# Antibody mutations against a 23S rRNA methyltransferase

The target is 23S rRNA (pseudouridine1915-N3)-methyltransferase from Clostridiaceae.

Target sequence: MNQNFEVRIIAVGKLKESYLREAEDKLSTLLRKKVKLTLWEVPDEKTKEGASEKEIEKVKTLEGKKMLKHFLPSGKIVAMDLRGKKLKSGEFKRMIKKFSEEETAVQFVIGGSLGLSEEILSMAHQKISFGEMTYPHQLFRIMLLEELVKIEDRV

Starting antibody Fv: VH: QVQLQQSGAELMNPGASVKISCKSTGYTSNNPWLEWVKQRPGHGLEWMGEIFLKNELINHNEKFKGKAIFTADASSNTAYMELSSLTSEDSAVYYCARSWDPAINAPDYWGQGTLVTVSA VL: DVLMTQTPLSLPVSLGDQASISCRSSQTLDEDDEDIQLEWYLQKPGQSPKLLIYKVSYRYSGVPDRVSGSGSGTDFTLKISRVEAEDLGVYYCFQSDDDPNTFGGGTKLEIK

This is the structural model for those sequences.
């Protein structure tokens, strides 16, 4: 990976805890030494308790519309989704290295607490999961940055 | 190919209502949002609002809230706009438009326009 | 609402001239967002608008490289380096960064 390769992360919602924001800042600083990193945080939509399936889909649609503004003209789109392929760290590193050799950018999309809209998911070239843990979705952003920072330019 | 086909021209009396349609056709049909745009004779383009065809989520330009009602039939990939209480100010060409490519995220496919004429 | 002001309203040219059309927003479109949602459209008589430029400076498919867009903040420009007959018509800028989406008032590019 090099400074001509862009990693874009488009995430719904803010990190509520200061230690998460500090972790993001540190990992982002390390990653920016290796690639062009762009991180876009879009506002989440409020969801009332007991919301119907229809209301939940509208919330995800609105969140997805806000994400669309930040998509790059080209590059692979990788959705972070619990139903996605569970990759080991080595598999993830090989996938990203391949993208960096073939594309100018990779874009990671991370939904809010309700997940990603069907529209956003349908645009993804890959759907991946970091396991079946029930961590808050905020941690996925930190875990993603950590996995990206761990990628060495080794052969 | 993606095409947007609008219903034909309408000649209307003041105070009446009119409903115009916009049907999307093509070998791929995943259009997230459909835009409605007004153009009065001798005037520029004016964004009226948008509708998400799958769930009828609507974002209105507040100027047209109450004037224009947006609906959709997702199974036929058709959007509708109903204009009520027509006046001479509603005489215009109305366009539908869609953004097909998320990477562009801008209306790049436009219908042919529907002329609505409200008699004086 | 974001008001998009285009100047000039009419731009008479000779074929082969350079043309420059200005679009000014009433408030800063997000400068920190490199993906400013500002487009340029060309509308010819009796036709629907056609997308020329998206995200300030990217040419839509099929648009010749003599057509370019630039700008930031409140000031955006469309340039045509050598005007051809197919470039004649009314140009509109359009923003979708702030609700509601708004068009500029239009600039008519016409022969002297």
């Amino acid at each position: 990976m090099n400074q001509n390769f862009e990693v874009r992360i488009i995430a719904v919602g803010k990190l509520k805890e200061s230690y998460l924001r500090e972790a993001e800042d540190k990992l982002s600083t390390l990653l920016r030494k290796k690639v062009k990193l762009t991180l876009w945080e879009v506002p989440d939509e409020k969801t009332k308790e007991g919301a119907s399936e229809k209301e939940i889909e509208k919330v995800k649609t609105l969140e997805g519309k806000k994400m669309l503004k930040h998509f790059l003209p080209s590059g692979k789109i990788v959705a972070m989704d619990l139903r996605g392929k569970k990759l080991k760290s080595g598999e993830f590193k090989r996938m990203i290295k391949k993208f960096s050799e073939e594309e100018t950018a990779v874009q990671f999309v991370i939904g809010g607490s309700l997940g990603l809209s069907e529209e956003i998911l349908s645009m993804a070239h890959q759907k991946i999961s970091f396991g079946e843990m029930t961590y808050p979705h905020q941690l996925f952003r930190i875990m993603l940055l950590e996995e990206l920072v761990k990628i060495e330019d080794r052969v | 190919q993606v095409q947007l086909q609008q219903s034909g021209a309408e000649l209307m009396n003041p105070g009446a209502s009119v409903k115009i349609s916009c049907k999307s056709t093509g070998y791929t049909s995943n259009n997230p949002w459909l835009e409605w745009v007004k153009q009065r004779p001798g005037h520029g383009l004016e964004w009226m609002g948008e509708i998400f065809l799958k769930n009828e989520l609507i974002n209105h330009n507040e100027k047209f809230k109450g004037k224009a009602i947006f609906t959709a039939d997702a199974s036929s990939n058709t959007a509708y706009m109903e204009l009520s209480s027509l006046t001479s100010e509603d005489s215009a060409v109305y366009y539908c438009a869609r953004s097909w490519d998320p990477a562009i995220n801008a209306p790049d496919y436009w219908g042919q326009g529907t002329l609505v004429t409200v008699s004086a | 609402d974001v008001l998009m002001t285009q100047t000039p309203l009419s731009l008479p040219v000779s074929l082969g001239d350079q043309a420059s059309i200005s679009c000014r927003s009433s408030q800063t479109l997000d400068e920190d967002d490199e993906d400013i949602q500002l487009e340029w459209y060309l509308q010819k008589p009796g036709q629907s608008p056609k997308l020329l430029i998206y995200k300030v400076s990217y040419r839509y498919s099929g648009v010749p490289d003599r057509v370019s867009g630039s700008g930031s903040g409140t000031d955006f420009t469309l340039k045509i380096s050598r005007v051809e007959a197919e470039d004649l018509g009314v140009y509109y800028c359009f923003q979708s960064d702030d609700d509601p989406n708004t068009f500029g008032g239009g600039t008519k590019l016409e022969i002297k």

All structures and effects here come from computation, not experiment.

## The third loops and CDR-L1

H:Asn105 rests against target Leu68 (H: and L: mark the sequentially numbered heavy and light chains; target residues have no prefix). Is H:Asn105→Gln predicted to bind more poorly than the template, the best design so far?

Result: Yes, much more poorly. No reliable binding pose emerges, perhaps because the longer side chain does not fit.

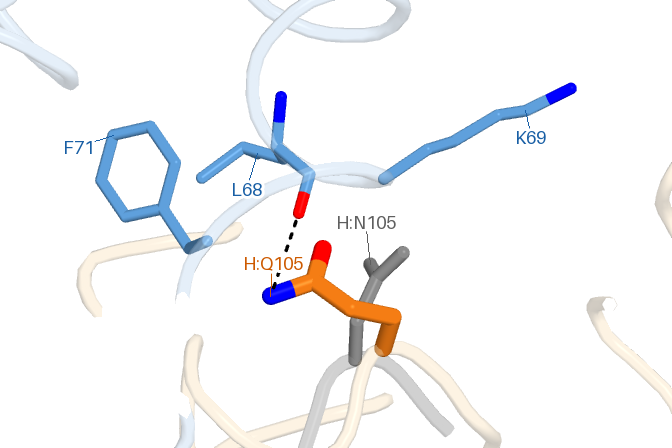
H:Asn105→Gln near Leu68, Lys69 and Phe71, with the old side chain gray, the new one orange and target residues blue. Only one of the repeated predictions is pictured each time, with dashes for its possible hydrogen bonds; the text counts only contacts that most of the models share.

L:Asp97 grazes Lys69. Is L:Asp97→Glu expected to keep, gain or lose binding?

Result: Likely to lose a great deal. The modelled pose becomes uncertain, which so light a contact does not explain.

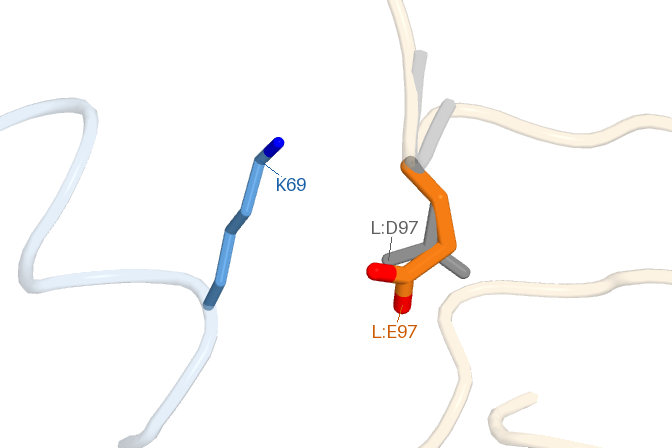
L:Asp97→Glu near Lys69, overlaid on the earlier pose.

L:Glu34 only brushes Trp40. Weaker or stronger in the prediction: L:Glu34→Arg?

Result: Stronger, and this becomes the template. Arginine forms a salt bridge with Glu6, and L:Asp30 gains one with Lys69. These pairings probably outweigh repulsion from nearby Arg8 and Lys36.

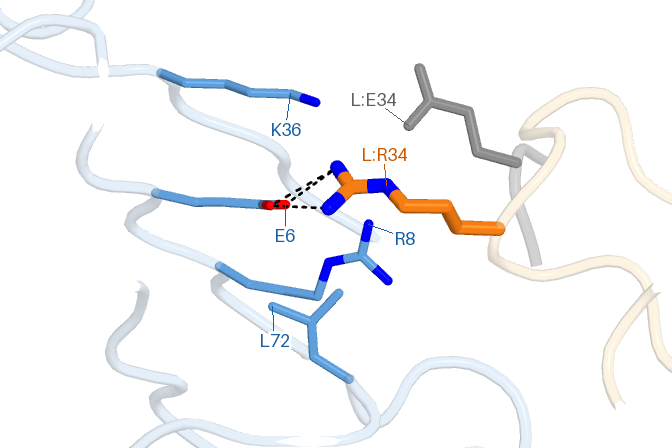
L:Glu34→Arg with Glu6, Arg8, Lys36 and Leu72.

## The helical face and the strand edge

H:Leu57 sits against Lys58, Thr61 and Leu62. Does H:Leu57→Ile weaken predicted binding?

Result: Yes, sharply, leaving no dependable pose. Isoleucine branches closer to the backbone and may fit this helix surface poorly.

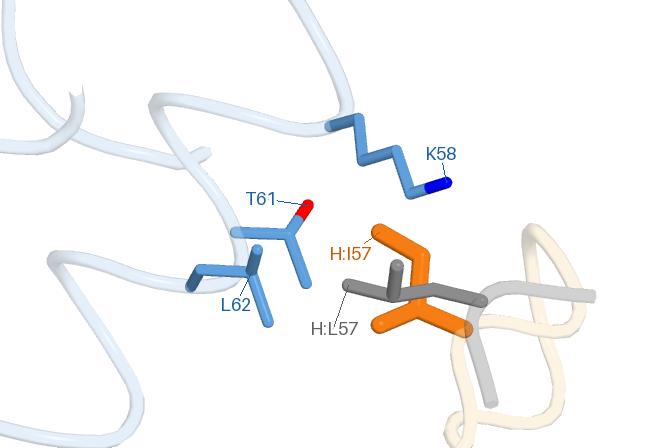
H:Leu57→Ile with Lys58, Thr61 and Leu62.

H:Asn31 grazes Leu68, while L:Asp35 pairs with Arg8 and both hydrogen-bonds to and packs against Trp40 and His70. Should H:Asn31→Leu/L:Asp35→Thr keep, gain or lose binding?

Result: A gain is predicted, and both mutations are kept. Leucine finds no lasting contact, and threonine retains only the His70 packing. L:Arg34 now reaches Leu72 and H:Asn55 reaches Lys58, while Lys69 trades salt bridges for a hydrogen bond with the L:Asp97 backbone. This resettling may help, but neither mutation can be credited alone.

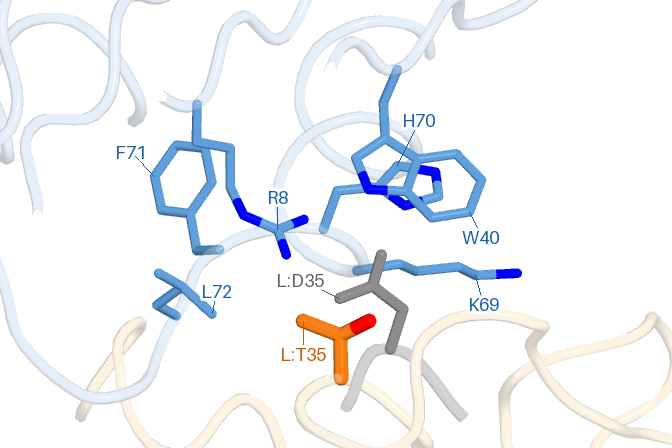
L:Asp35→Thr with Arg8, Trp40, His70 and Leu72.

H:Asn55 lies against Lys58 and hydrogen-bonds to Thr61. Weaker or stronger in the model: H:Asn55→Tyr?

Result: Neither, so the template stays. The ring spreads over target Lys54, Glu57 and Lys58, apparently offsetting the lost hydrogen bond.

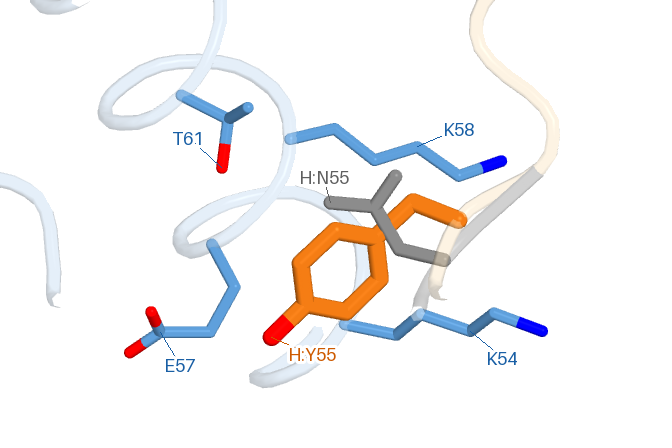
H:Asn55→Tyr with target Lys54, Glu57, Lys58 and Thr61.

## CDR-L1 and CDR-H1

L:Arg34 pairs with Glu6 and touches Leu72, close to Arg8 and Lys36. Is L:Arg34→Phe expected to bind more poorly?

Result: Yes, far more poorly. Phenylalanine makes no lasting contact, and H:Leu57 leaves Lys58. An uncharged ring seems ill suited to this charged patch.

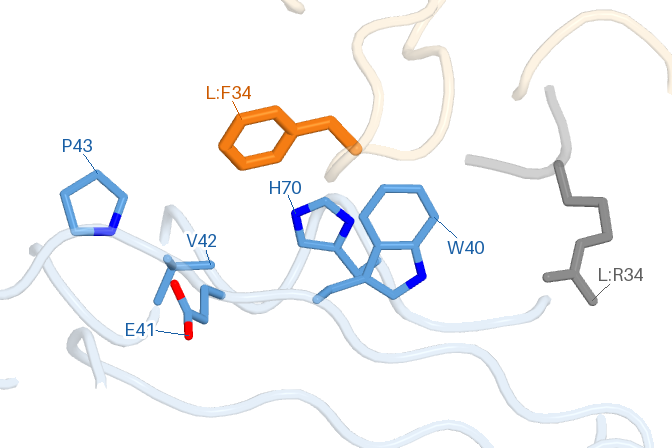
L:Arg34→Phe near Trp40, Glu41 and His70, with the old binder overlaid on the new pose.

H:Pro32, initially against Glu119, has no stable contact in the current template. Will H:Pro32→Gly keep, gain or lose predicted binding?

Result: Likely to gain, and it is carried forward. Glycine just grazes Glu119, but H:Leu31 now meets Glu118, and H:Lys54 moves its salt bridge there from Glu119. A more flexible backbone may let the loop settle.

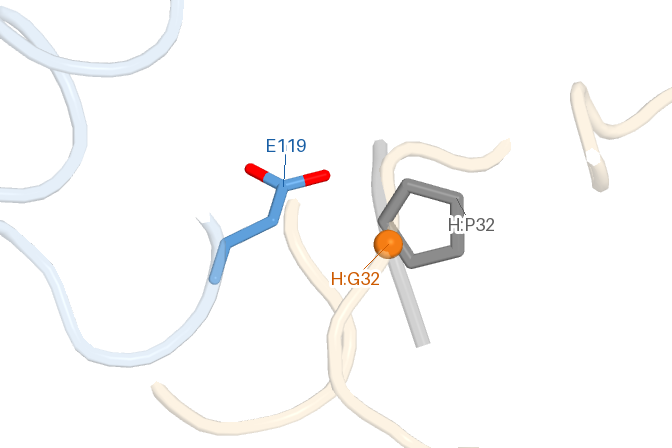
H:Pro32→Gly beside Glu119.

H:Leu31 rests on Glu118, and L:Arg34 still contacts Glu6 and Leu72. Weaker or stronger by computation: H:Leu31→Glu/L:Arg34→Tyr?

Result: Much weaker. Glutamate lies against the like-charged Glu118 and Glu119, while tyrosine gives up the salt bridge and only skims Arg8. Either could be responsible, though the second echoes phenylalanine.

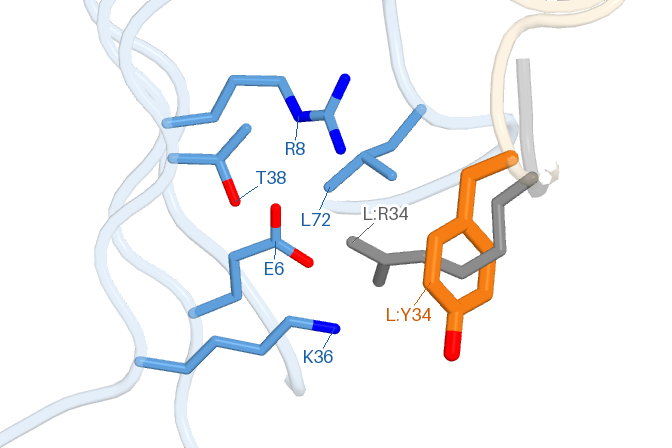
L:Arg34→Tyr with Glu6, Arg8, Lys36 and Leu72.

## Around the target's Phe71–Pro73 loop

H:Ala103 brushes Pro73, and L:Thr35 leans on His70. Does H:Ala103→Val/L:Thr35→Leu lower predicted binding?

Result: No, it is comparable, and neither is kept. Valine sits against Pro73 and leucine covers His70 and Leu72. L:Asp97 regains its salt bridge with Lys69, but L:Asp32 loses one with Arg8, so the changes may cancel.

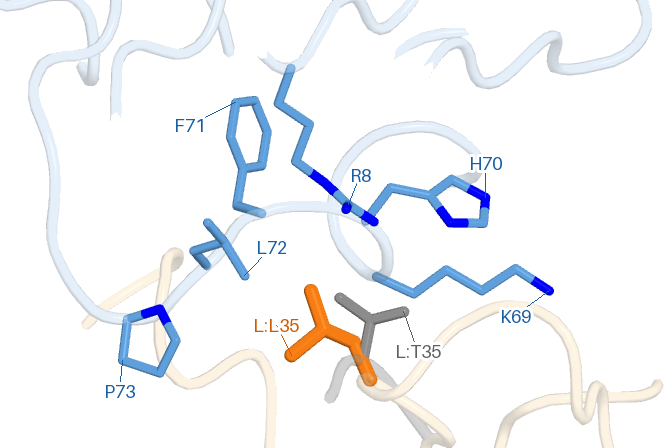
L:Thr35→Leu with Arg8, His70, Leu72 and Pro73.

H:Asn105 now only grazes Leu68 and Lys69. Is H:Asn105→Val expected to keep, gain or lose binding?

Result: Likely to keep it, leaving the template unchanged. Valine skims Leu68, and L:Gln37 loses hold of Lys69. Given the glutamine outcome, compactness may matter more here than polarity.

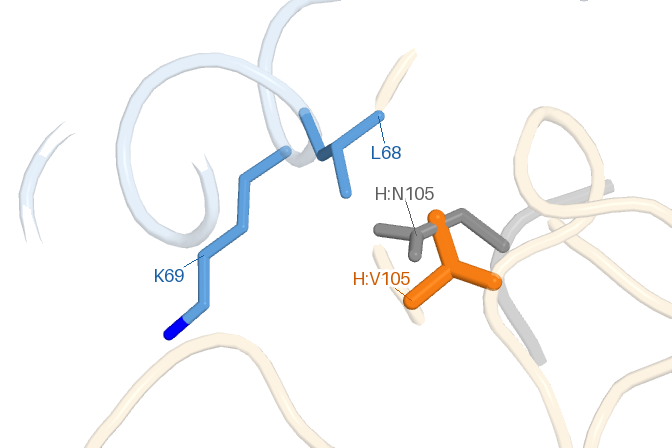
H:Asn105→Val with Leu68 and Lys69.

H:Pro107 makes no lasting target contact, while L:Arg34 holds Glu6 and Leu72. Weaker or stronger in the prediction: H:Pro107→Ala/L:Arg34→Asp?

Result: Neither, and the template stands. Alanine also stays clear of the target. Aspartate pairs with Arg8, which L:Asp32 releases. This patch of mixed charge seems to accept either sign, provided a salt bridge forms.

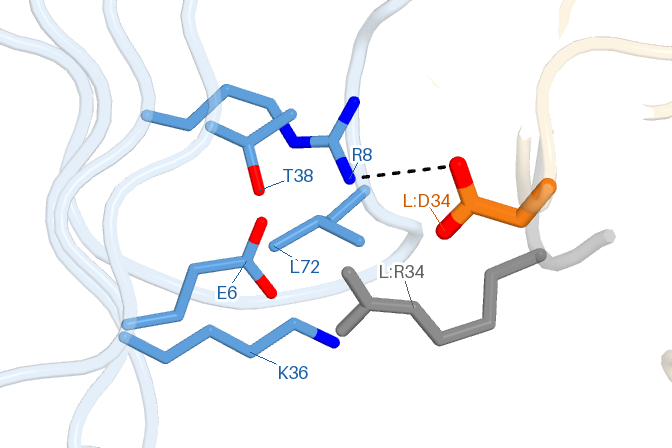
L:Arg34→Asp with Glu6, Arg8, Lys36 and Leu72.

L:Thr35 lies against His70. Is L:Thr35→Tyr predicted to bind more poorly?

Result: Yes. Tyrosine covers Phe71, Leu72 and Pro73, and its backbone hydrogen-bonds to that of Lys69. However, the L:Arg34–Glu6 and L:Asp32–Arg8 salt bridges both break, suggesting that the bulky ring displaces its own loop.

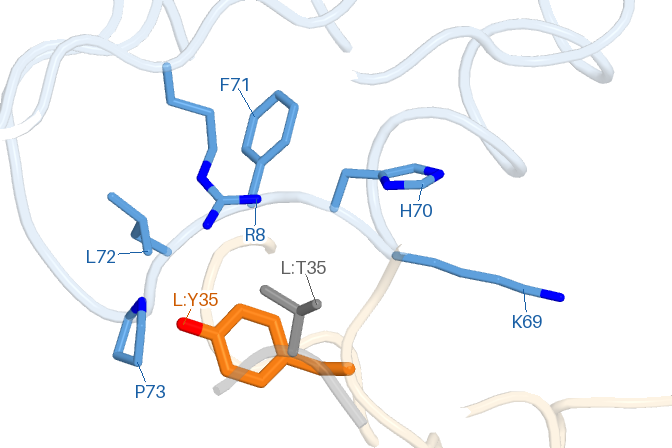
L:Thr35→Tyr with Arg8, Lys69, Phe71, Leu72 and Pro73.

L:Asp30 lightly touches Trp40 and His70. Should L:Asp30→Asn keep, gain or lose binding?

Result: A gain is predicted, making this the template. Asparagine hydrogen-bonds to the Lys69 backbone, L:Glu31 meets Trp40, and L:Asp32 engages His70. Unlike a carboxylate, the amide can donate a hydrogen bond, which probably anchors the loop.

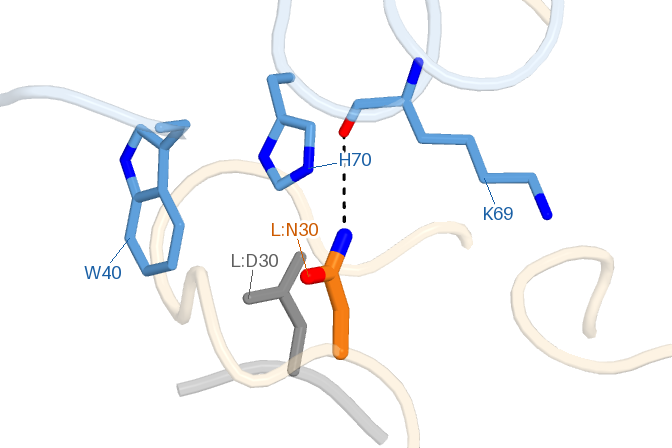
L:Asp30→Asn with Trp40, Lys69 and His70.

H:Pro102 nestles against Phe71 and Met123, and the L:Asp97 backbone hydrogen-bonds to Lys69. Weaker or stronger in the model: H:Pro102→Asp/L:Asp97→Glu?

Result: Much weaker, with no trustworthy pose. A charge on this hydrophobic patch may be costly, but L:Asp97→Glu alone already had a similar effect, so the proline's role is unresolved.

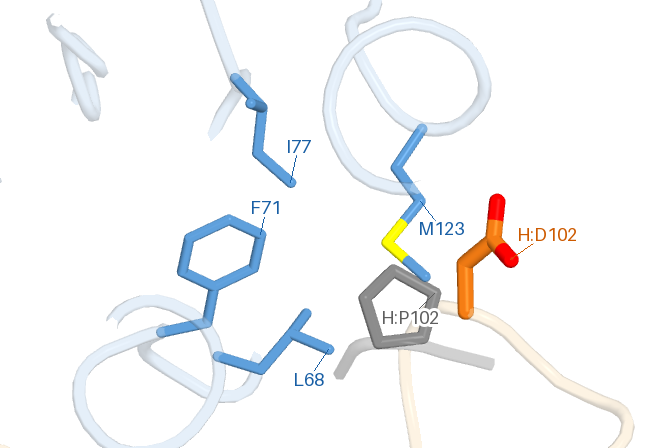
H:Pro102→Asp near Leu68, Phe71 and Met123, overlaid on the earlier pose.

## What the target wants

The best design carries H:Asn31→Leu/H:Pro32→Gly/L:Asp30→Asn/L:Glu34→Arg/L:Asp35→Thr. It is predicted to bind far better than the start, with a confidently modelled interface.

Final sequence: VH: QVQLQQSGAELMNPGASVKISCKSTGYTSNLGWLEWVKQRPGHGLEWMGEIFLKNELINHNEKFKGKAIFTADASSNTAYMELSSLTSEDSAVYYCARSWDPAINAPDYWGQGTLVTVSA VL: DVLMTQTPLSLPVSLGDQASISCRSSQTLNEDDRTIQLEWYLQKPGQSPKLLIYKVSYRYSGVPDRVSGSGSGTDFTLKISRVEAEDLGVYYCFQSDDDPNTFGGGTKLEIK

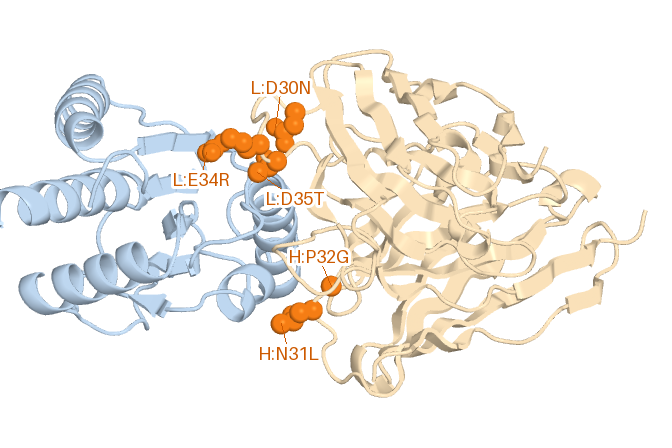
The final complex, target pale blue and binder pale orange, with mutated side chains as orange spheres.

On the helical face, the predictions favor leucine at H:57 and flexible glycine at H:32, with H:Leu31 and H:Lys54 meeting Glu118. They retain the aromatics H:Trp33 and H:Phe52 around Thr61 and the H:Glu50–Lys65 salt bridge, though none of these three was varied. H:Pro102 covers Phe71 and Met123, while H:Ala103, L:Tyr54, L:Lys55 and L:Tyr58 surround Pro73.

In CDR-L1, they favor a hydrogen-bond donor at L:30 for the Lys69 backbone, an acid at L:32 for Arg8, a salt-bridging residue such as arginine at L:34, and a modestly sized side chain at L:35.

They disfavor aromatic rings at L:34 and L:35, isoleucine at H:57, and lengthening H:Asn105 or L:Asp97. Extra packing brings no predicted gain in the designs where it costs existing polar contacts.